# Side-chain replacements in a nanobody against human SND1

The target is the TNase-like domain of human staphylococcal nuclease domain-containing protein 1 (SND1).

Target sequence: GRSEAVVEYVFSGSRLKLYLPKETCLITFLLAGIECPRGARNLPGLVQEGEPFSEEATLFTKELVLQREVEVEVESMDKAGNFIGWLHIDGANLSVLLVEHALSKVHFTAERSSYYKSLLSAEEAAKQKKEKVWAH

Starting nanobody, numbered sequentially along the chain: QLQLQESGPGLVKPSETLSLTCTVSGGSVSDRYYYWGWIRQPPGKGLEWIGHIYYKGSTKYEPSLENRVTISVDTSKNQFSLKLSSVTAADTAVYYCAREGYFGELDHRGQGTLVTVSS

This is the structural model for those sequences.
Amino acid sequence: GRSEAVVEYVFSGSRLKLYLPKETCLITFLLAGIECPRGARNLPGLVQEGEPFSEEATLFTKELVLQREVEVEVESMDKAGNFIGWLHIDGANLSVLLVEHALSKVHFTAERSSYYKSLLSAEEAAKQKKEKVWAH
Amino acid sequence: QLQLQESGPGLVKPSETLSLTCTVSGGSVSDRYYYWGWIRQPPGKGLEWIGHIYYKGSTKYEPSLENRVTISVDTSKNQFSLKLSSVTAADTAVYYCAREGYFGELDHRGQGTLVTVSS
Repeated sequence: GRSEAVVEYVFSGSRLKLYLPKETCLITFLLAGIECPRGARNLPGLVQEGEPFSEEATLFTKELVLQREVEVEVESMDKAGNFIGWLHIDGANLSVLLVEHALSKVHFTAERSSYYKSLLSAEEAAKQKKEKVWAH
Repeated sequence: QLQLQESGPGLVKPSETLSLTCTVSGGSVSDRYYYWGWIRQPPGKGLEWIGHIYYKGSTKYEPSLENRVTISVDTSKNQFSLKLSSVTAADTAVYYCAREGYFGELDHRGQGTLVTVSS
């Protein structure tokens, strides 16, 4: 089932910090099934610029969900302990919305999810417009 | 217990191809939530990201190197590799292989291997 959450912070188009009121904890949550443009990296000795449209994807996610109540489904956890799953805002799947607006591509990790057909349909529609991540 | 070990020639002549292999132990290159990458550190300079590969074959490369870089993976040997063509002295560096998390975090890397480009 889905868990209630409040979006406390948006790190990038697909990486969020959530407060889970019933569990009384903060988690780092990664949107499943998609590959958003990577944001800037700051490592010791390495400063790397973000990929094109990473800031636009971040803003898109912020405008939709920041400080709002959402529902989440946890699908898995990576070896670093980050939760990976699906986030729903007003009944809409955020991963699908990002793909639909050409702010993300579908990732192989979506293949076995119940959202795979929706993601592929959104990706095909976005490709036809040849905008943003699909411009060339 | 995850370990990454670079191997390959330490000396490469200008204009030739630098070729390195990373052997992964204590983990699998086929992990669906990780990418496998290469970074380097030229003498006296900071770290530079070269690129990465997902085990299904998709790659991303640093744009300034994209025309000269090929990263590949061999899941049967639990290895991934780097080829950098047309090298010059500017490519002299310590090369590291690394595991990248879903968002590009470099959470493990090898000890590094020095590759010198020299006549």

All structures and binding outcomes described here are computed, not measured.

## Design 1: D31->E and K56->R

In the starting binder, D31 in CDR1 forms a salt bridge with target K79, and K56 in CDR2 rests against target F108. Both replacements preserve charge.

The pair comes out ahead in the prediction and becomes the current lead. E31 keeps the bridge to K79, while R56 stays on F108 and adds a salt bridge to target E111. Binder L47 also gains contact with target L46. The new charge pair may help, but this design alone cannot apportion the credit.

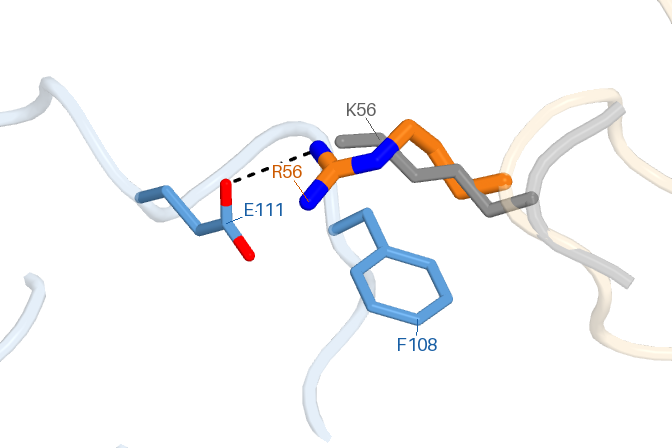
K56->R beside target F108 and E111, with the old side chain in gray, the new one in orange and target residues in blue. Dashes in these pictures mark polar contacts in a single prediction; the discussion ignores those that don't recur across predictions.

## Design 2: E31->D

Binder E31, which pairs with target K79, returns to the shorter aspartate.

Computed binding is essentially unchanged, and the current lead keeps E31. D31 makes the same salt bridge, so either acid appears adequate. This points to R56 as the source of the preceding gain.

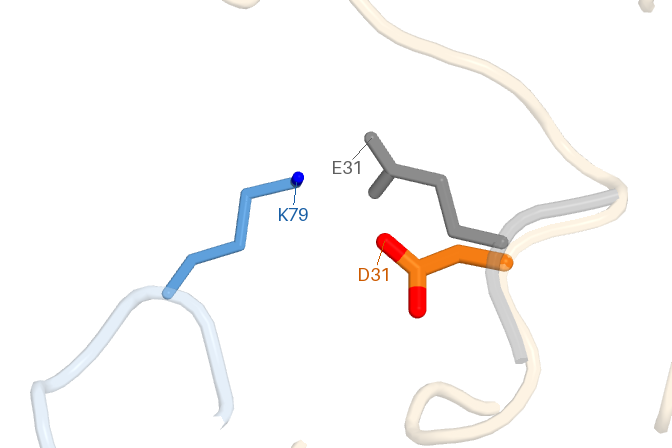
E31->D beside target K79.

## Design 3: R56->N

Binder R56 lies against target F108 and pairs with target E111. Asparagine is shorter and uncharged.

The design ranks far worse and is set aside. No reliable complex is predicted, so its contacts cannot be read. Asparagine plausibly lacks both the reach to cover F108 and the charge to complement E111.

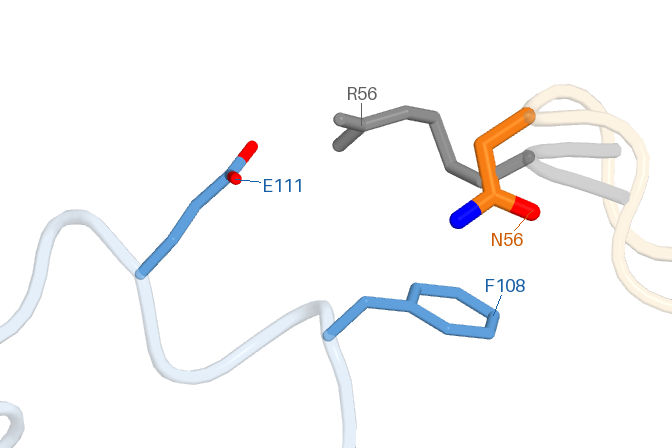
R56->N with target F108 and E111.

## Design 4: Y35->H

In CDR1, binder Y35 hydrogen-bonds to target E35 and H107. Histidine offers a smaller polar ring.

Computed binding goes down sharply, and Y35 stays. The binder's placement becomes uncertain, perhaps because histidine cannot put a hydrogen-bonding group as far out as the tyrosine hydroxyl.

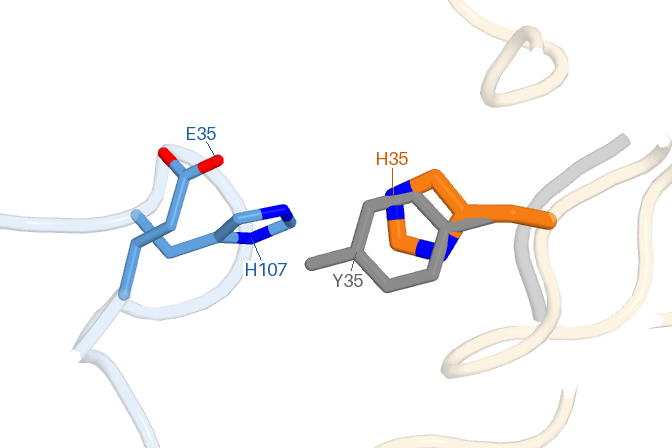
Y35->H with target E35 and H107.

## Design 5: L106->I

Binder L106 in CDR3, which touches target L43, is exchanged for its isomer isoleucine.

The result ranks level with the current lead and is not adopted. I106 still meets L43, suggesting that either hydrophobic shape serves. Elsewhere, binder Y102 and F103 gain contacts while binder E31 and E100 lose their salt bridges, with no evident net effect.

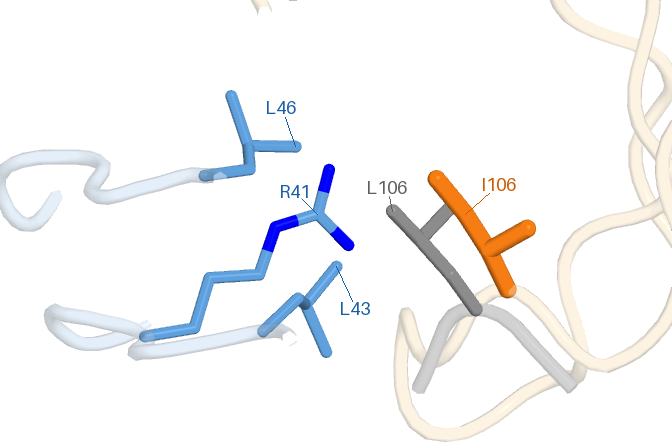
L106->I near target R41, L43 and L46.

## Design 6: Y33->Q

Binder Y33 in CDR1 hydrogen-bonds to target E75 and sits against target I84 and T109. Glutamine can form hydrogen bonds but has no ring.

This design falls far behind in the prediction, so Y33 is retained. There is no dependable model of the complex. A likely explanation is that a flexible amide cannot replace the broad aromatic surface.

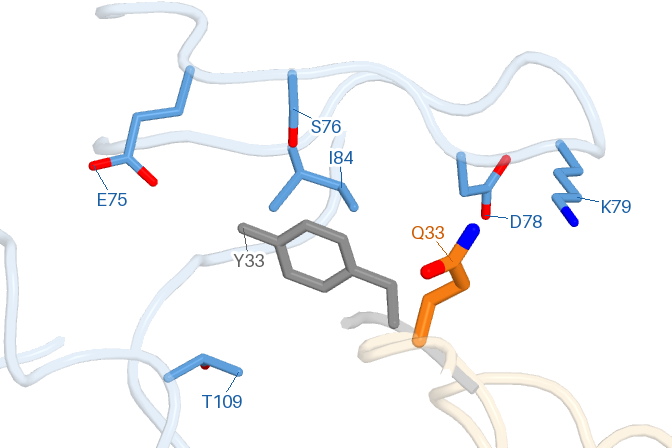
Y33->Q among target residues including E75, S76, I84 and T109.

## Design 7: G104->Y

Binder G104 in CDR3 hydrogen-bonds to target R41 through its backbone. Tyrosine puts a large side chain where there is none.

The replacement is expected to enhance affinity and joins the current lead. Y104 preserves the backbone bond, lies against target R38 and R41, and hydrogen-bonds to the backbone of target C36. Aromatic rings associate well with arginine side chains, so the added surface probably contributes to the gain.

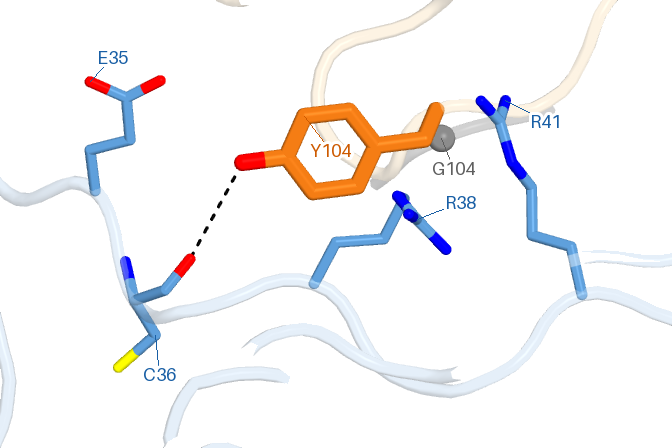
G104->Y with target E35, C36, R38 and R41.

## Design 8: E31->Q and Y33->I

Binder E31, paired with target K79, becomes a neutral amide. Binder Y33, which in the current lead hydrogen-bonds to target E75 and S76 and touches I84 and T109, becomes aliphatic.

Together the replacements rank far worse, and neither is kept. The binding geometry is too uncertain to interpret. Their effects are not separated, although design 6 suggests that losing Y33 could be enough to explain the drop.

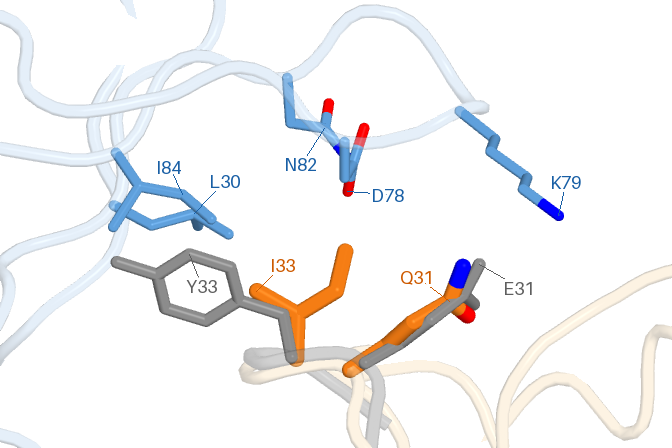
Y33->I and E31->Q, with the old binder overlaid on the new pose, near target L30, D78, K79, N82 and I84.

## Design 9: R99->W and F103->Q

Both positions belong to CDR3. Binder R99 sits near the like-charged target K79, and binder F103 contacts target S14, R15 and L30.

The prediction shows no clear change, and the current lead stands. W99 has no persistent contact with the target. Q103 touches S14 and L30, and hydrogen-bonds to S14 and the backbone of target L31 and I34. Binder H52 and E100 engage target R38, but binder Y104 leaves it and binder E31 loses its salt bridge. Gains and losses may cancel, and neither replacement can be judged alone.

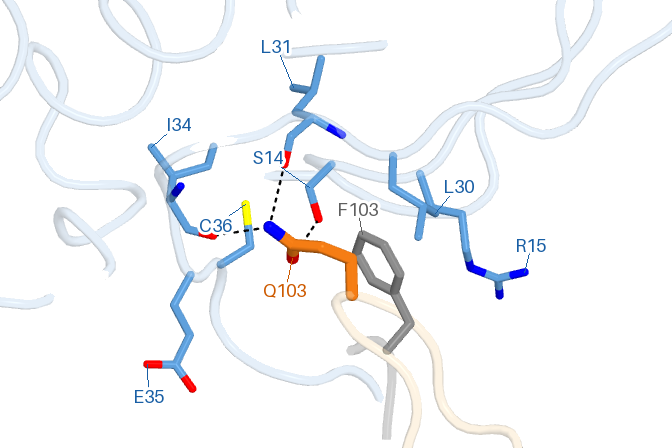
F103->Q among target residues including S14, R15, L30, L31 and I34.

## Design 10: Y33->S

Serine keeps a hydroxyl at binder position 33 but removes the ring with which tyrosine spans target E75, S76, I84 and T109.

A large reduction in affinity is expected, and the design is dropped. No trustworthy bound arrangement emerges. Taken with the glutamine and isoleucine variants, this suggests that the site needs tyrosine's combination of bulk and polar reach.

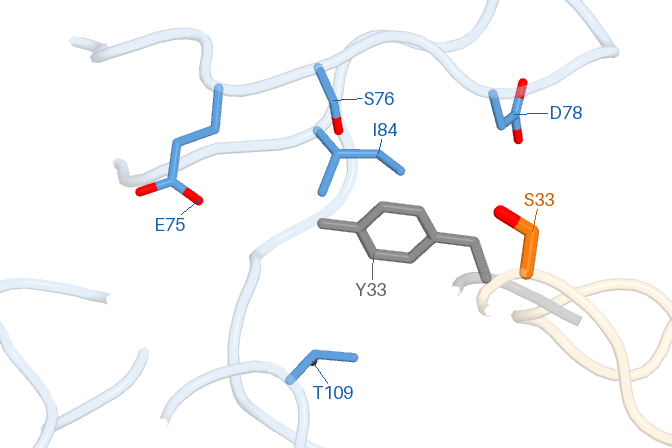
Y33->S with target E75, S76, D78, I84 and T109.

## Design 11: R56->K

Binder R56, in contact with target F108 and E111, returns to lysine and so remains positive.

Computed binding goes down, and the current lead keeps arginine. K56 both touches F108 and forms the salt bridge with E111, so the contacts do not explain the difference. Arginine's flat guanidinium group may simply fit the aromatic ring and the carboxylate better.

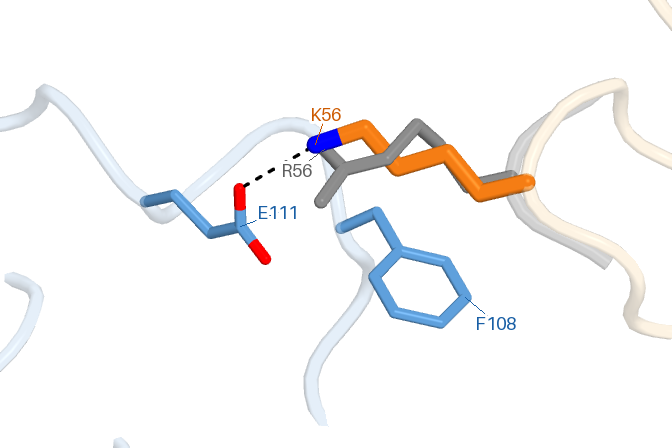
R56->K beside target F108 and E111.

## Design 12: G101->S

Binder G101 in CDR3 has no lasting contact with the target. Serine adds a small polar side chain.

The design comes out slightly ahead in the prediction and becomes the current lead. S101 does not engage the target either. Binder Y33 trades its hydrogen bond to target S76 for packing, binder Y35 loses its bond to target E35, and binder Y104 no longer packs against target R41. These shifts do not account for the gain, which might reflect a less flexible loop.

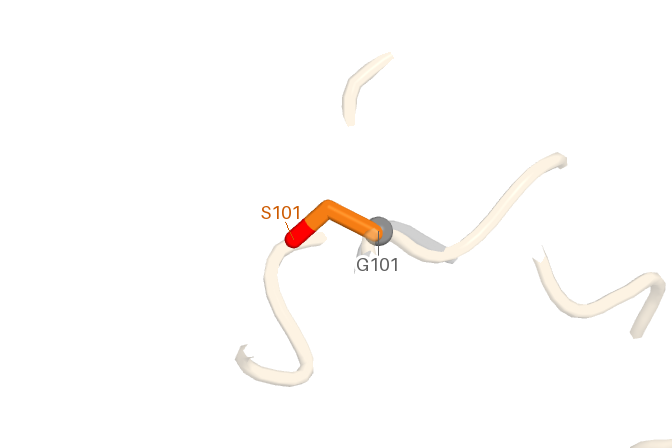
G101->S, with no target residue near enough to be drawn.

## Design 13: Y54->H

Binder Y54 in CDR2 rests on target H107 and F108. Histidine makes the ring smaller and more polar.

This variant ranks worse, leaving Y54 in place. H54 reaches F108 but not H107. Among other shifts, binder R32 loses a salt bridge with target E75 and approaches the like-charged target R112. Reduced aromatic coverage is a plausible cause, apparently not offset by new hydrogen bonds from binder Y35 and Y104 to target E35.

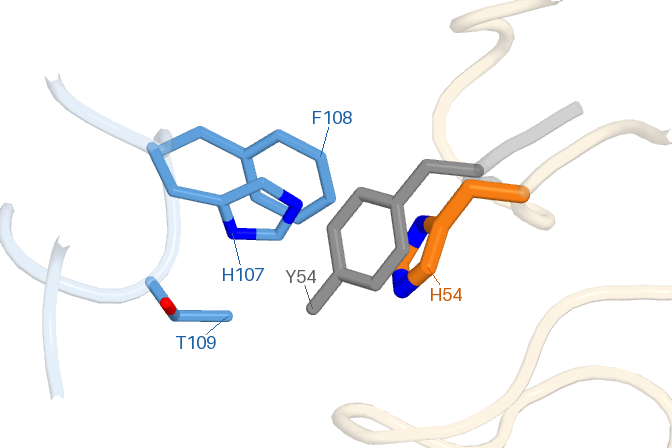
Y54->H with target H107, F108 and T109.

## Design 14: F103->G

In the current lead, binder F103 lies against target R15, L30 and N82. Glycine removes the side chain entirely.

Computed binding goes up, and the replacement is carried forward. G103 only grazes R15 and L30, while the neighbouring binder Y102 gains contact with target A32. The phenyl ring thus seems dispensable, consistent with design 9. Glycine may give the loop room to seat its flanking tyrosines more favorably.

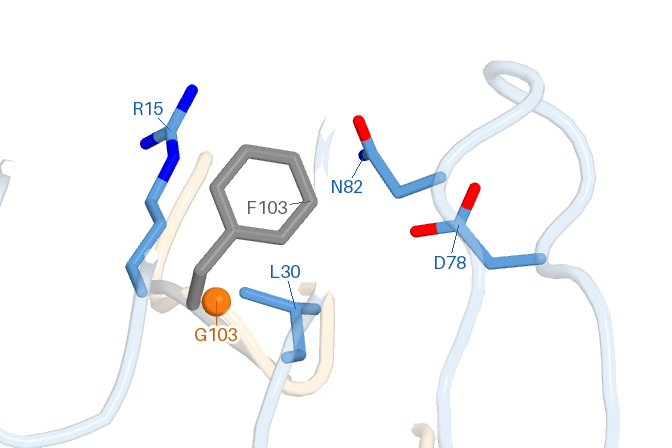
F103->G near target R15, L30, D78 and N82.

## The final design and what the target favors

Design 14 is the best overall and ranks far better than the starting nanobody. It carries D31->E, K56->R, G101->S, F103->G and G104->Y.

Final sequence: QLQLQESGPGLVKPSETLSLTCTVSGGSVSERYYYWGWIRQPPGKGLEWIGHIYYRGSTKYEPSLENRVTISVDTSKNQFSLKLSSVTAADTAVYYCARESYGYELDHRGQGTLVTVSS

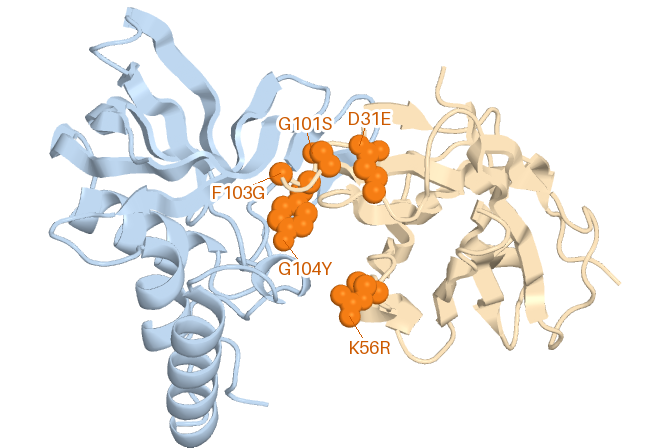
The final complex, with the target in pale blue, the binder in pale orange and side chains that differ from the start as orange spheres.

The predictions favor an interface built on binder tyrosines, which combine packing with hydrogen bonding. In CDR1, Y33 bonds to target E75 and covers S76, I84 and T109, while Y35 bonds to target H107. In CDR2, Y54 covers target H107, F108 and T109. In CDR3, Y102 contacts the target stretch from L30 to I34, although no replacement tests it, and Y104 engages target C36, R38 and R41.

Charged residues complement these rings. Binder position 56 does best with arginine against target F108 and E111, while position 31 accepts either acid opposite target K79. Untested salt bridges link binder R32 to target E75, binder K60 to target E35 and E51, binder E100 to target R41, and binder E105 to target R15. Within CDR3, the predictions prefer glycine to phenylalanine at 103, lean slightly toward serine at 101, and accept leucine or isoleucine at 106.

The predictions argue most strongly against removing the ring at binder position 33, placing histidine at 35 or placing asparagine at 56. Histidine at 54 and lysine at 56 carry smaller but clear predicted costs.